# A Minibinder Against a GIY-YIG Endonuclease

A cysteine sits on a helix of our target, with a phenylalanine one turn away and a loop and strand close by. This patch is the binding site on a predicted GIY-YIG superfamily endonuclease from Gammaproteobacteria.

The target sequence, possibly a single domain: MLSPWFVYMVRTRQDTLYTGVTTDVDRRFSEHCQGGSKSARYLRGKAPLTLAWHQVVASKQQAMQLEYRVKRLPRRTKDKLVLGLLHLGDLFPEINLDSQVLEMGKSVE

The starting minibinder, 93 residues long: MLIDLKDLEAVRKGKRKRKARRNFKRFLRNLKKGKPVTLVKRTENGNIVALGFIKFDKKKRLVLYNWEKKYETKKKGFTPKEILEFIFEVLSQ

Predicted structure:
């Protein structure tokens, strides 16, 4: 079946937040940490890195929409997402997160 | 690939945790392919903190980067036990 999509945030040593999308968060984060040609230019030289937040989403299109919107959020709002004090559904109710996709992520708890 | 330090420690201490042993076998497989593996720890709030990464270099020497220093061995070929000892020796400094 189709691979899930994720929106994620990486924190740098300088305490900045980078937003990206991927089908495999562990692979993508590892690529960023290694700093080679597969690492995002913004993140190079800014280790140590922390994977501060990620969220499964319903489609590639939705991931790209959320990446655009999440990266433009005020830092205080991004911090609330990281801490679990705010969820994407609270910020963007018009973006319909599939409840079945959310149930898959929930089962990890 | 990421590998959680908790899984490595469980294997090192001989604990019979099925998940940790499976993850360790996958870790060894990736190292044998010449792929670097990122060493991490997971916080209770779900964050993943990268501690560094480890690989075999072109000469089959074990190399670990912890963001400040490069640590490498002088010998080639390592048993699983020797790999674990190297990781924890470096990370305990």
């Amino acid at each position: 079946m189709l691979s899930p999509w994720f929106v994620y945030m990486v924190r740098t040593r300088q305490d900045t937040l980078y937003t990206g999308v991927t089908t495999d968060v562990d692979r993508r984060f590892s690529e960023h940490c290694q700093g080679g040609s597969k690492s995002a230019r913004y993140l190079r030289g800014k280790a140590p890195l922390t994977l501060a937040w990620h969220q499964v989403v319903a489609s590639k299109q939705q991931a790209m929409q959320l990446e655009y919107r999440v990266k433009r959020l005020p830092r205080r709002t991004k911090d609330k997402l990281v801490l679990g004090l705010l969820h994407l559904g609270d910020l963007f109710p018009e973006i319909n997160l599939d409840s079945q996709v959310l149930e898959m992520g929930k089962s990890v708890e | 690939m990421l590998i959680d330090l908790k899984d490595l420690e469980a294997v090192r201490k001989g604990k019979r945790k099925r998940k940790a042993r499976r993850n360790f076998k996958r870790f060894l497989r990736n190292l044998k392919k010449g792929k670097p593996v990122t060493l991490v720890k997971r916080t209770e709030n779900g964050n993943i903190v990268a501690l560094g990464f480890i690989k075999f270099d072109k000469k089959k020497r074990l190399v670990l980067y912890n963001w400040e220093k490069k640590y490498e061995t002088k010998k080639k070929g390592f048993t699983p036990k020797e790999i674990l000892e190297f990781i924890f020796e470096v990370l305990s400094q």

Every structure and binding outcome here is computed, not measured.

At the start, the binder's first two strands meet the target helix carrying D26, F29, S30, C33 and Q34. Its third strand makes backbone hydrogen bonds with target L49 and L51. Each variant is built from, and compared with, the best design so far: the incumbent.

## Along the helix and strand

If we adopt L2->R, is it worth keeping? No, predicted binding declines. Binder L2, on the first strand, rests against target D26, F29 and S30. Arginine could in principle pair with the aspartate, but no reliable complex emerges to support that idea.

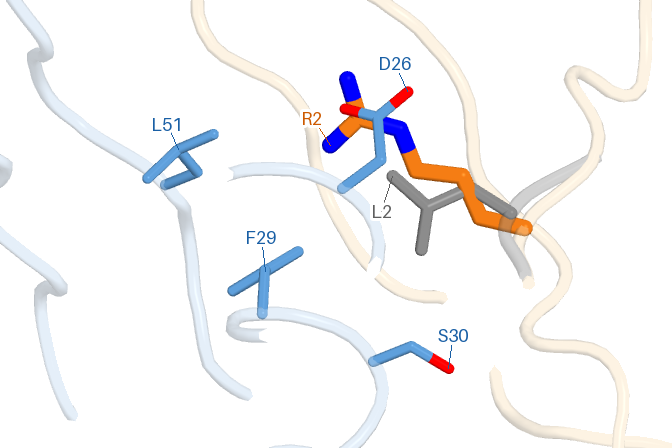
L2->R overlaid on the incumbent's pose, with the old side chain gray, the new one orange, and target D26, F29, S30 and L51 blue. The close-ups each come from a single predicted structure, whose polar contacts are dashed; the text counts only contacts that most of the models share.

Is the variant with T38->S and N47->L predicted to be the better binder? No, it is predicted worse, and its placement is uncertain. Binder T38, on the second strand, hydrogen-bonds to target S30 and touches C33, while binder N47, on the third, meets target A52. Losing either a methyl group or a polar amide could be responsible.

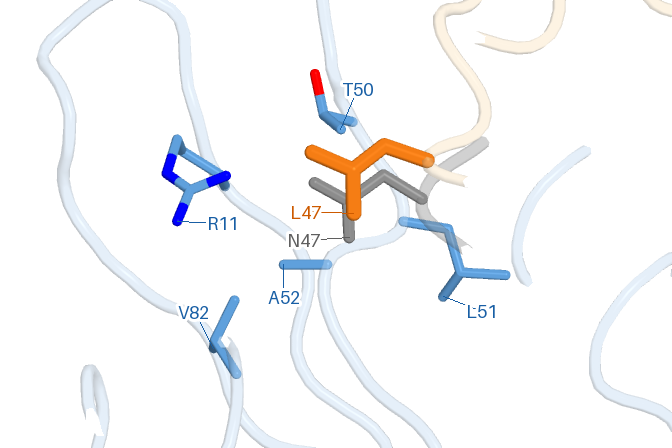
N47->L beside target R11, T50, L51, A52 and V82.

How would you characterise the effect of A50->L? Unfavourable: modelled binding suffers. Binder A50 nestles against target F29 and C33 while its backbone bonds to L49. Leucine may fit awkwardly there, though without a dependable pose that remains an inference.

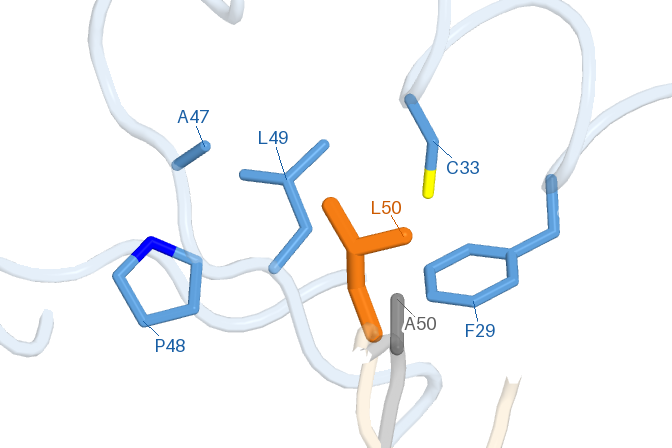
A50->L among target F29, C33, A47, P48 and L49.

True or false: P36->N with T38->K makes a weaker binder? True, according to the prediction. In the incumbent, loop residue P36 leans on target Q34, and binder T38 bonds to target S30. A long lysine probably cannot reproduce that close bond, but the variant docks uncertainly and either change may contribute.

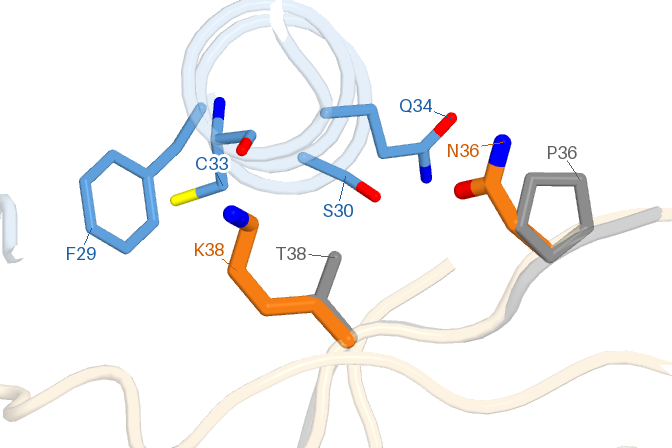
T38->K and P36->N overlaid on the incumbent's pose, near target F29, S30, C33 and Q34.

Does L2->T with P36->A weaken or strengthen the grip? It strengthens the predicted grip, and both changes enter the incumbent. Where leucine only touches target D26, binder T2 hydrogen-bonds to it through both backbone and side chain, giving up contact with F29. Binder A36 makes a backbone hydrogen bond to target Q34, and binder T38 now bonds to that glutamine too. This polar helix face seems to welcome hydrogen bonds, although neither change can take sole credit.

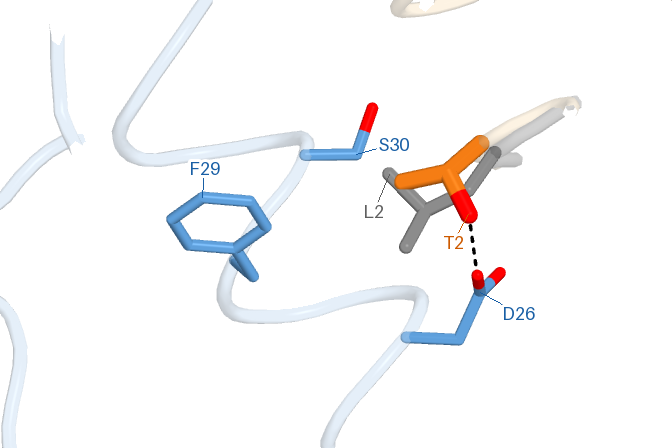
L2->T beside target D26, F29 and S30.

## Across the binder's sheet

Would we regret ordering I48->F? Probably; computed binding gets worse. Binder I48, on the third strand, holds target L51 by both backbone hydrogen bonding and side-chain contact. Phenylalanine keeps only the former, suggesting that a flat ring fits less well than branched isoleucine.

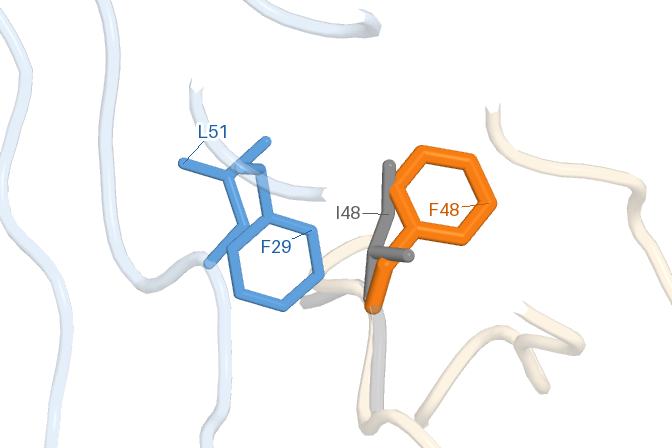
I48->F beside target F29 and L51.

Is T38->L worth keeping, if we adopt it? No, predicted binding falls sharply, with no trustworthy pose. The incumbent's T38 hydrogen-bonds to target S30 and Q34. Leucine is larger and has no hydroxyl, which plausibly explains the loss.

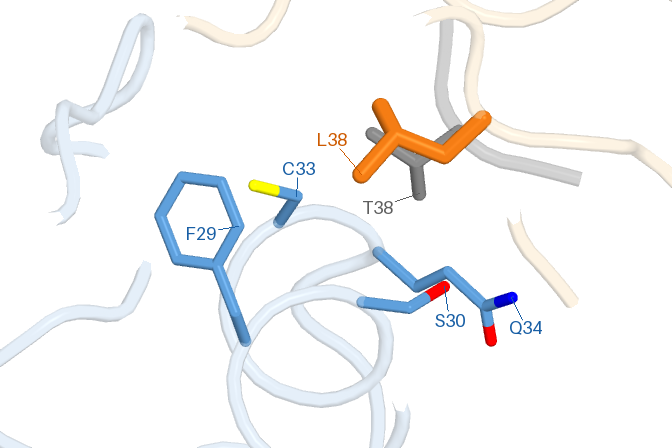
T38->L facing target F29, S30, C33 and Q34.

Do we expect the I48->S variant to bind better? No, the prediction is worse. The backbone bond to target L51 survives, but the side-chain contact disappears, as does the contact binder N47 makes with target T50 in the incumbent. Backbone pairing alone seems insufficient to match isoleucine.

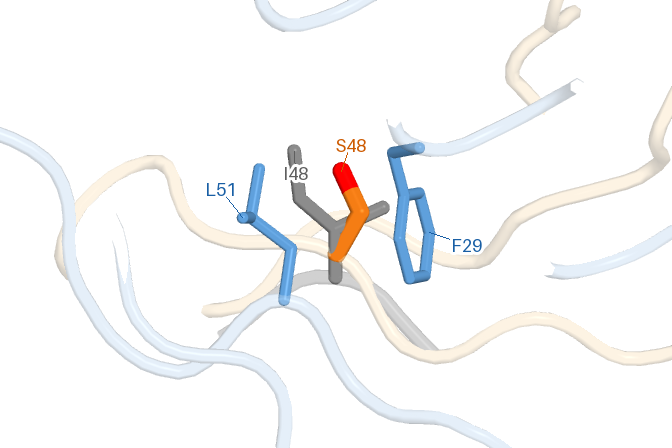
I48->S beside target F29 and L51.

What is the effect of F53->Y? Favourable: modelled binding improves, and Y53 joins the incumbent. On the binder's third strand, either ring lies against target Q34. A hydroxyl may suit that polar neighbour, but no new hydrogen bond appears, so the contacts leave the gain unexplained.

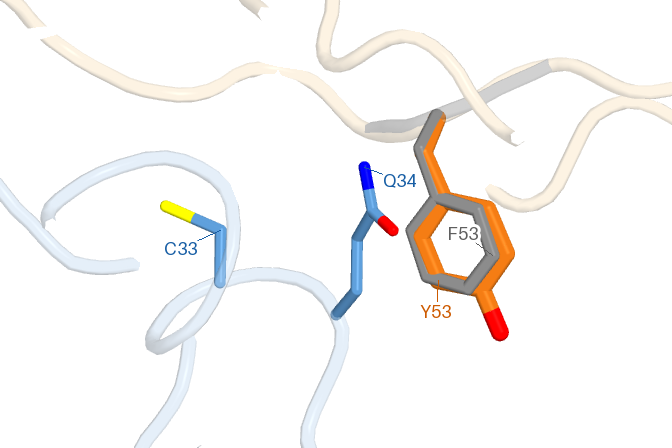
F53->Y beside target C33 and Q34.

True or false: T2->K with W67->Y weakens binding? True, and the predicted loss is large. Lysine removes the hydroxyl that binder T2 offers target D26. Tyrosine shrinks the broad ring that W67, in a binder loop, spreads over target C33, A47 and P48. With paired changes and no credible complex, we cannot divide the blame.

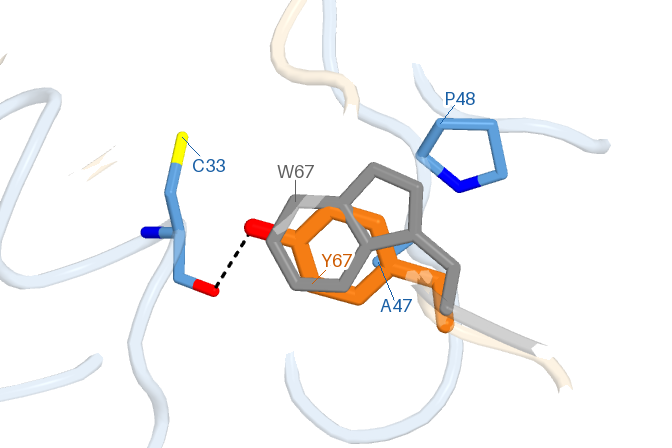
W67->Y beside target C33, A47 and P48.

Does I48->P tighten or loosen the hold? It loosens the computed hold. Proline retains both the backbone bond and the contact with target L51, and even reaches F29, so the contacts do not explain the decline. Its constrained ring may strain the binder's strand.

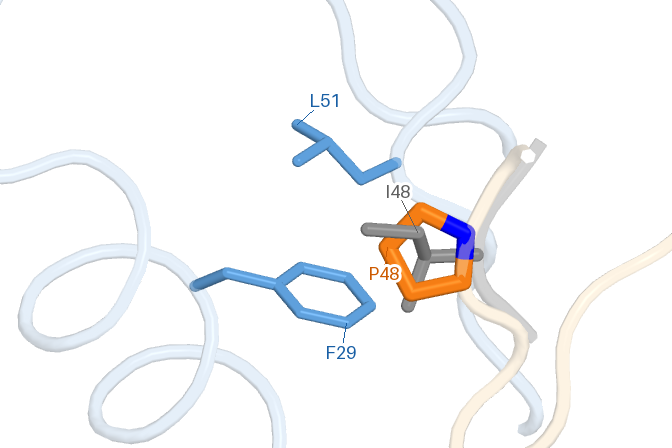
I48->P beside target F29 and L51.

Is T2->Y with I48->Y an order we would regret? Probably; expected binding is far worse, and the pose is unresolved. The incumbent meets target D26 with a compact hydroxyl side chain and target L51 with a branched aliphatic one. Bulky rings could disturb either fit.

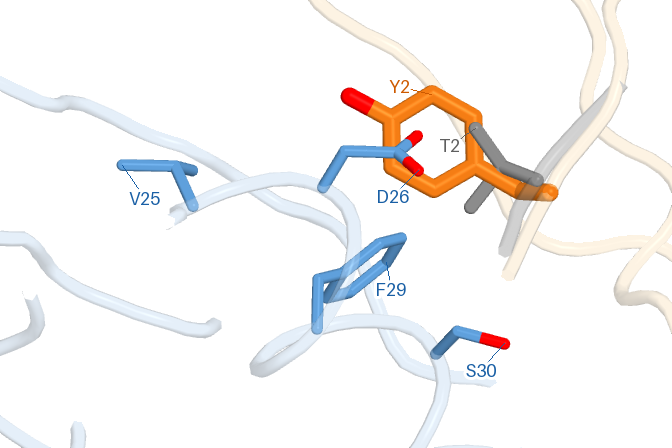
T2->Y overlaid on the incumbent's pose, near target V25, D26, F29 and S30.

## From target F29 outward

If we adopt I48->M and A50->F together, are they worth keeping? Not especially; predicted binding barely changes, so the incumbent stays. Both positions keep their old partners, while binder M48 also reaches target V25, D26 and F29, and binder F50 adds target A47. Binder R42 gains a salt bridge to target D26, and binder N47 touches target L51 and bonds to the backbone of A52.

Against that, binder T2 loses its backbone bond to target D26, binder N47 leaves target T50, and binder W67 leaves target C33. The gains and losses may cancel. Notice that position 50 can house a large ring, at least alongside methionine.

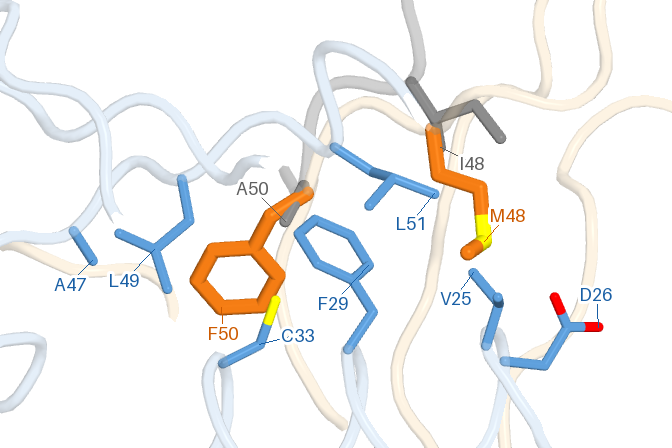
I48->M and A50->F among target V25, D26, F29, C33, A47, L49 and L51.

Is V40->K predicted to give the better binder? No, a far worse one. Binder V40, on the second strand, only grazes target F29, whereas lysine forms a salt bridge with target D26. That contact does not explain the drop. Perhaps valine supports the sheet, or lysine competes with binder T2 for the aspartate.

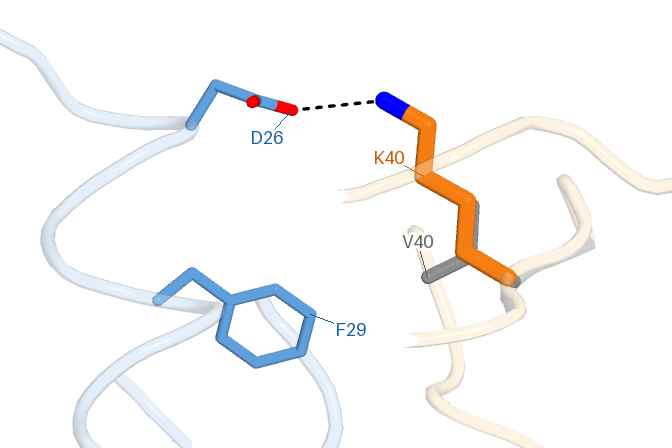
V40->K beside target D26 and F29.

How would you describe the effect of M1->I with N47->Q? Favourable: computed binding improves, and both changes carry forward. Binder position 1 keeps its backbone bond to target S30. Binder Q47, one methylene longer than asparagine, trades contact with target T50 for a hydrogen bond to R11 and contacts with A52 and V82. Extra reach is a plausible explanation, but neither change is tested alone.

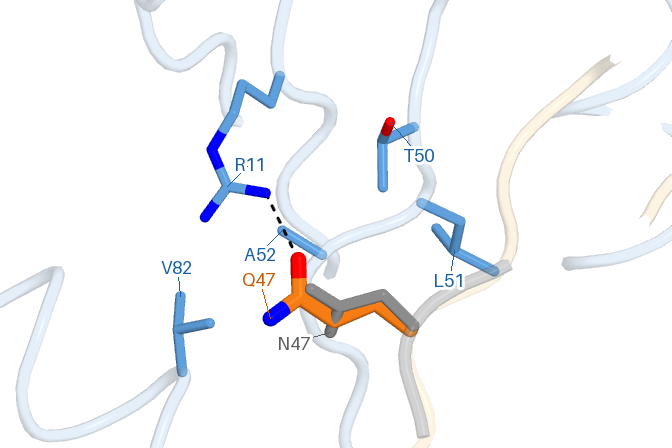
N47->Q among target R11, T50, L51, A52 and V82.

True or false: Q47->D with W67->I makes a weaker binder? True, much weaker in the prediction, with no settled pose. Aspartate complements the charge of target R11 but may be too short to replace glutamine. Isoleucine, meanwhile, offers target C33, A47 and P48 less surface than tryptophan. Either could matter.

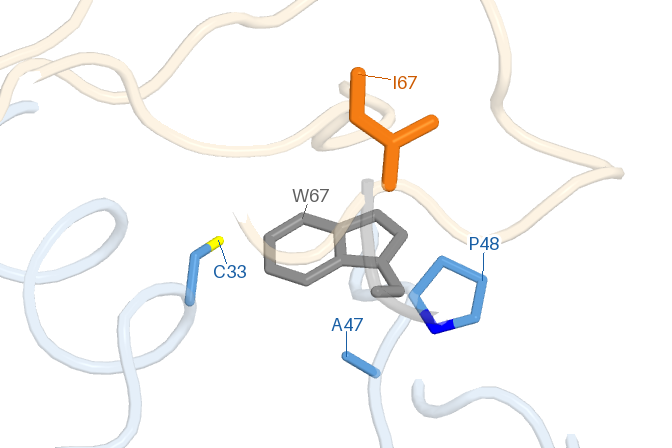
W67->I overlaid on the incumbent's pose, near target C33, A47 and P48.

Does A50->Y weaken or strengthen the grip? It greatly weakens the modelled grip and leaves the docking in doubt. Alanine fits against target F29 and C33, yet phenylalanine is tolerated alongside binder M48, so size alone is an incomplete explanation. The hydroxyl may be hard to bury, or a ring may need that flexible neighbour.

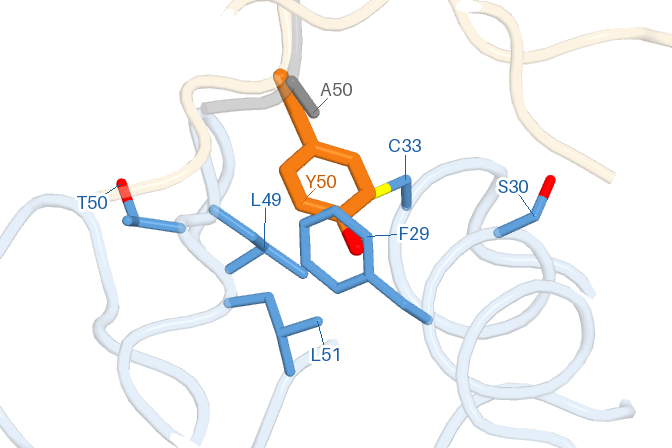
A50->Y overlaid on the incumbent's pose, near target F29, S30, C33 and L49.

Would we regret ordering I48->V with Y53->D? Probably; predicted binding is far worse, with no convincing complex. Valine shortens the side chain that meets target L51, and aspartate replaces the ring against target Q34 with a small charged group. Their effects cannot be separated.

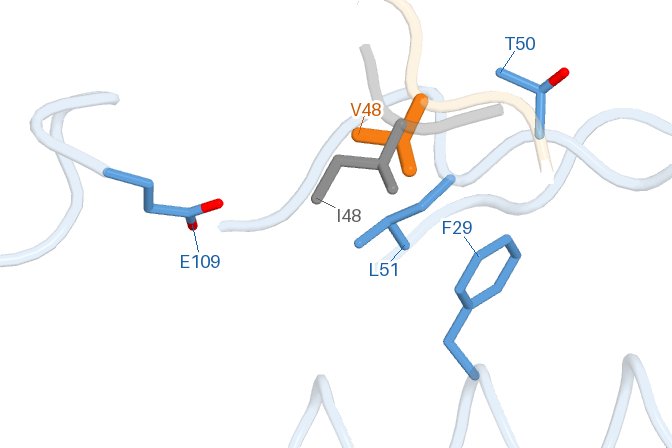
I48->V overlaid on the incumbent's pose, near target F29, T50, L51 and E109.

## The whole interface

The best design carries M1->I, L2->T, P36->A, N47->Q and F53->Y. It is predicted to bind far better than the start, with a confidently modelled interface.

Its sequence: ITIDLKDLEAVRKGKRKRKARRNFKRFLRNLKKGKAVTLVKRTENGQIVALGYIKFDKKKRLVLYNWEKKYETKKKGFTPKEILEFIFEVLSQ

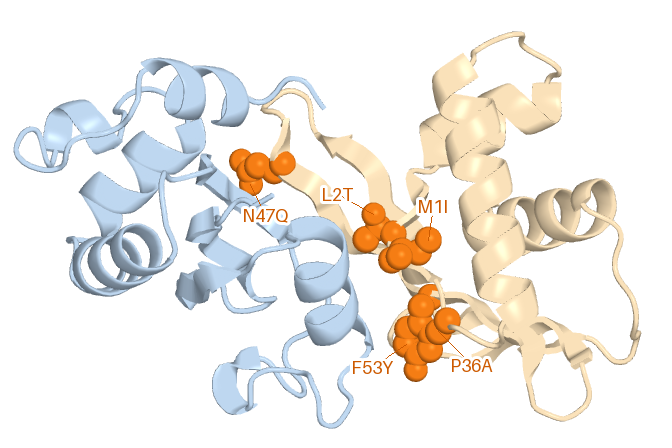
The final complex, with the target pale blue, the binder pale orange, and side chains that differ from the start as orange spheres.

So what does this target want? Along its helix, the predictions favour compact hydrogen-bonding partners: binder T2 for target D26, binder T38 for target S30 and Q34, and the backbones of binder I1 and A36 for those same two residues. They also favour aromatic cover, with binder Y53 against target Q34 and binder W67 over target C33, A47 and P48.

Along the paired backbones, they favour branched, hydrophobic I48 against target L51, small A50 beside target F29 and C33, and the long amide of binder Q47 reaching target R11. The preferences at binder positions 1, 36, 47 and 67 rest entirely on paired changes.

In the binder, the predictions discourage long, positively charged side chains at 2 and 40, leucine at 38, phenylalanine, serine or proline at 48, and leucine or tyrosine alone at 50. An added salt bridge or a wider contact patch does not by itself promise better predicted binding.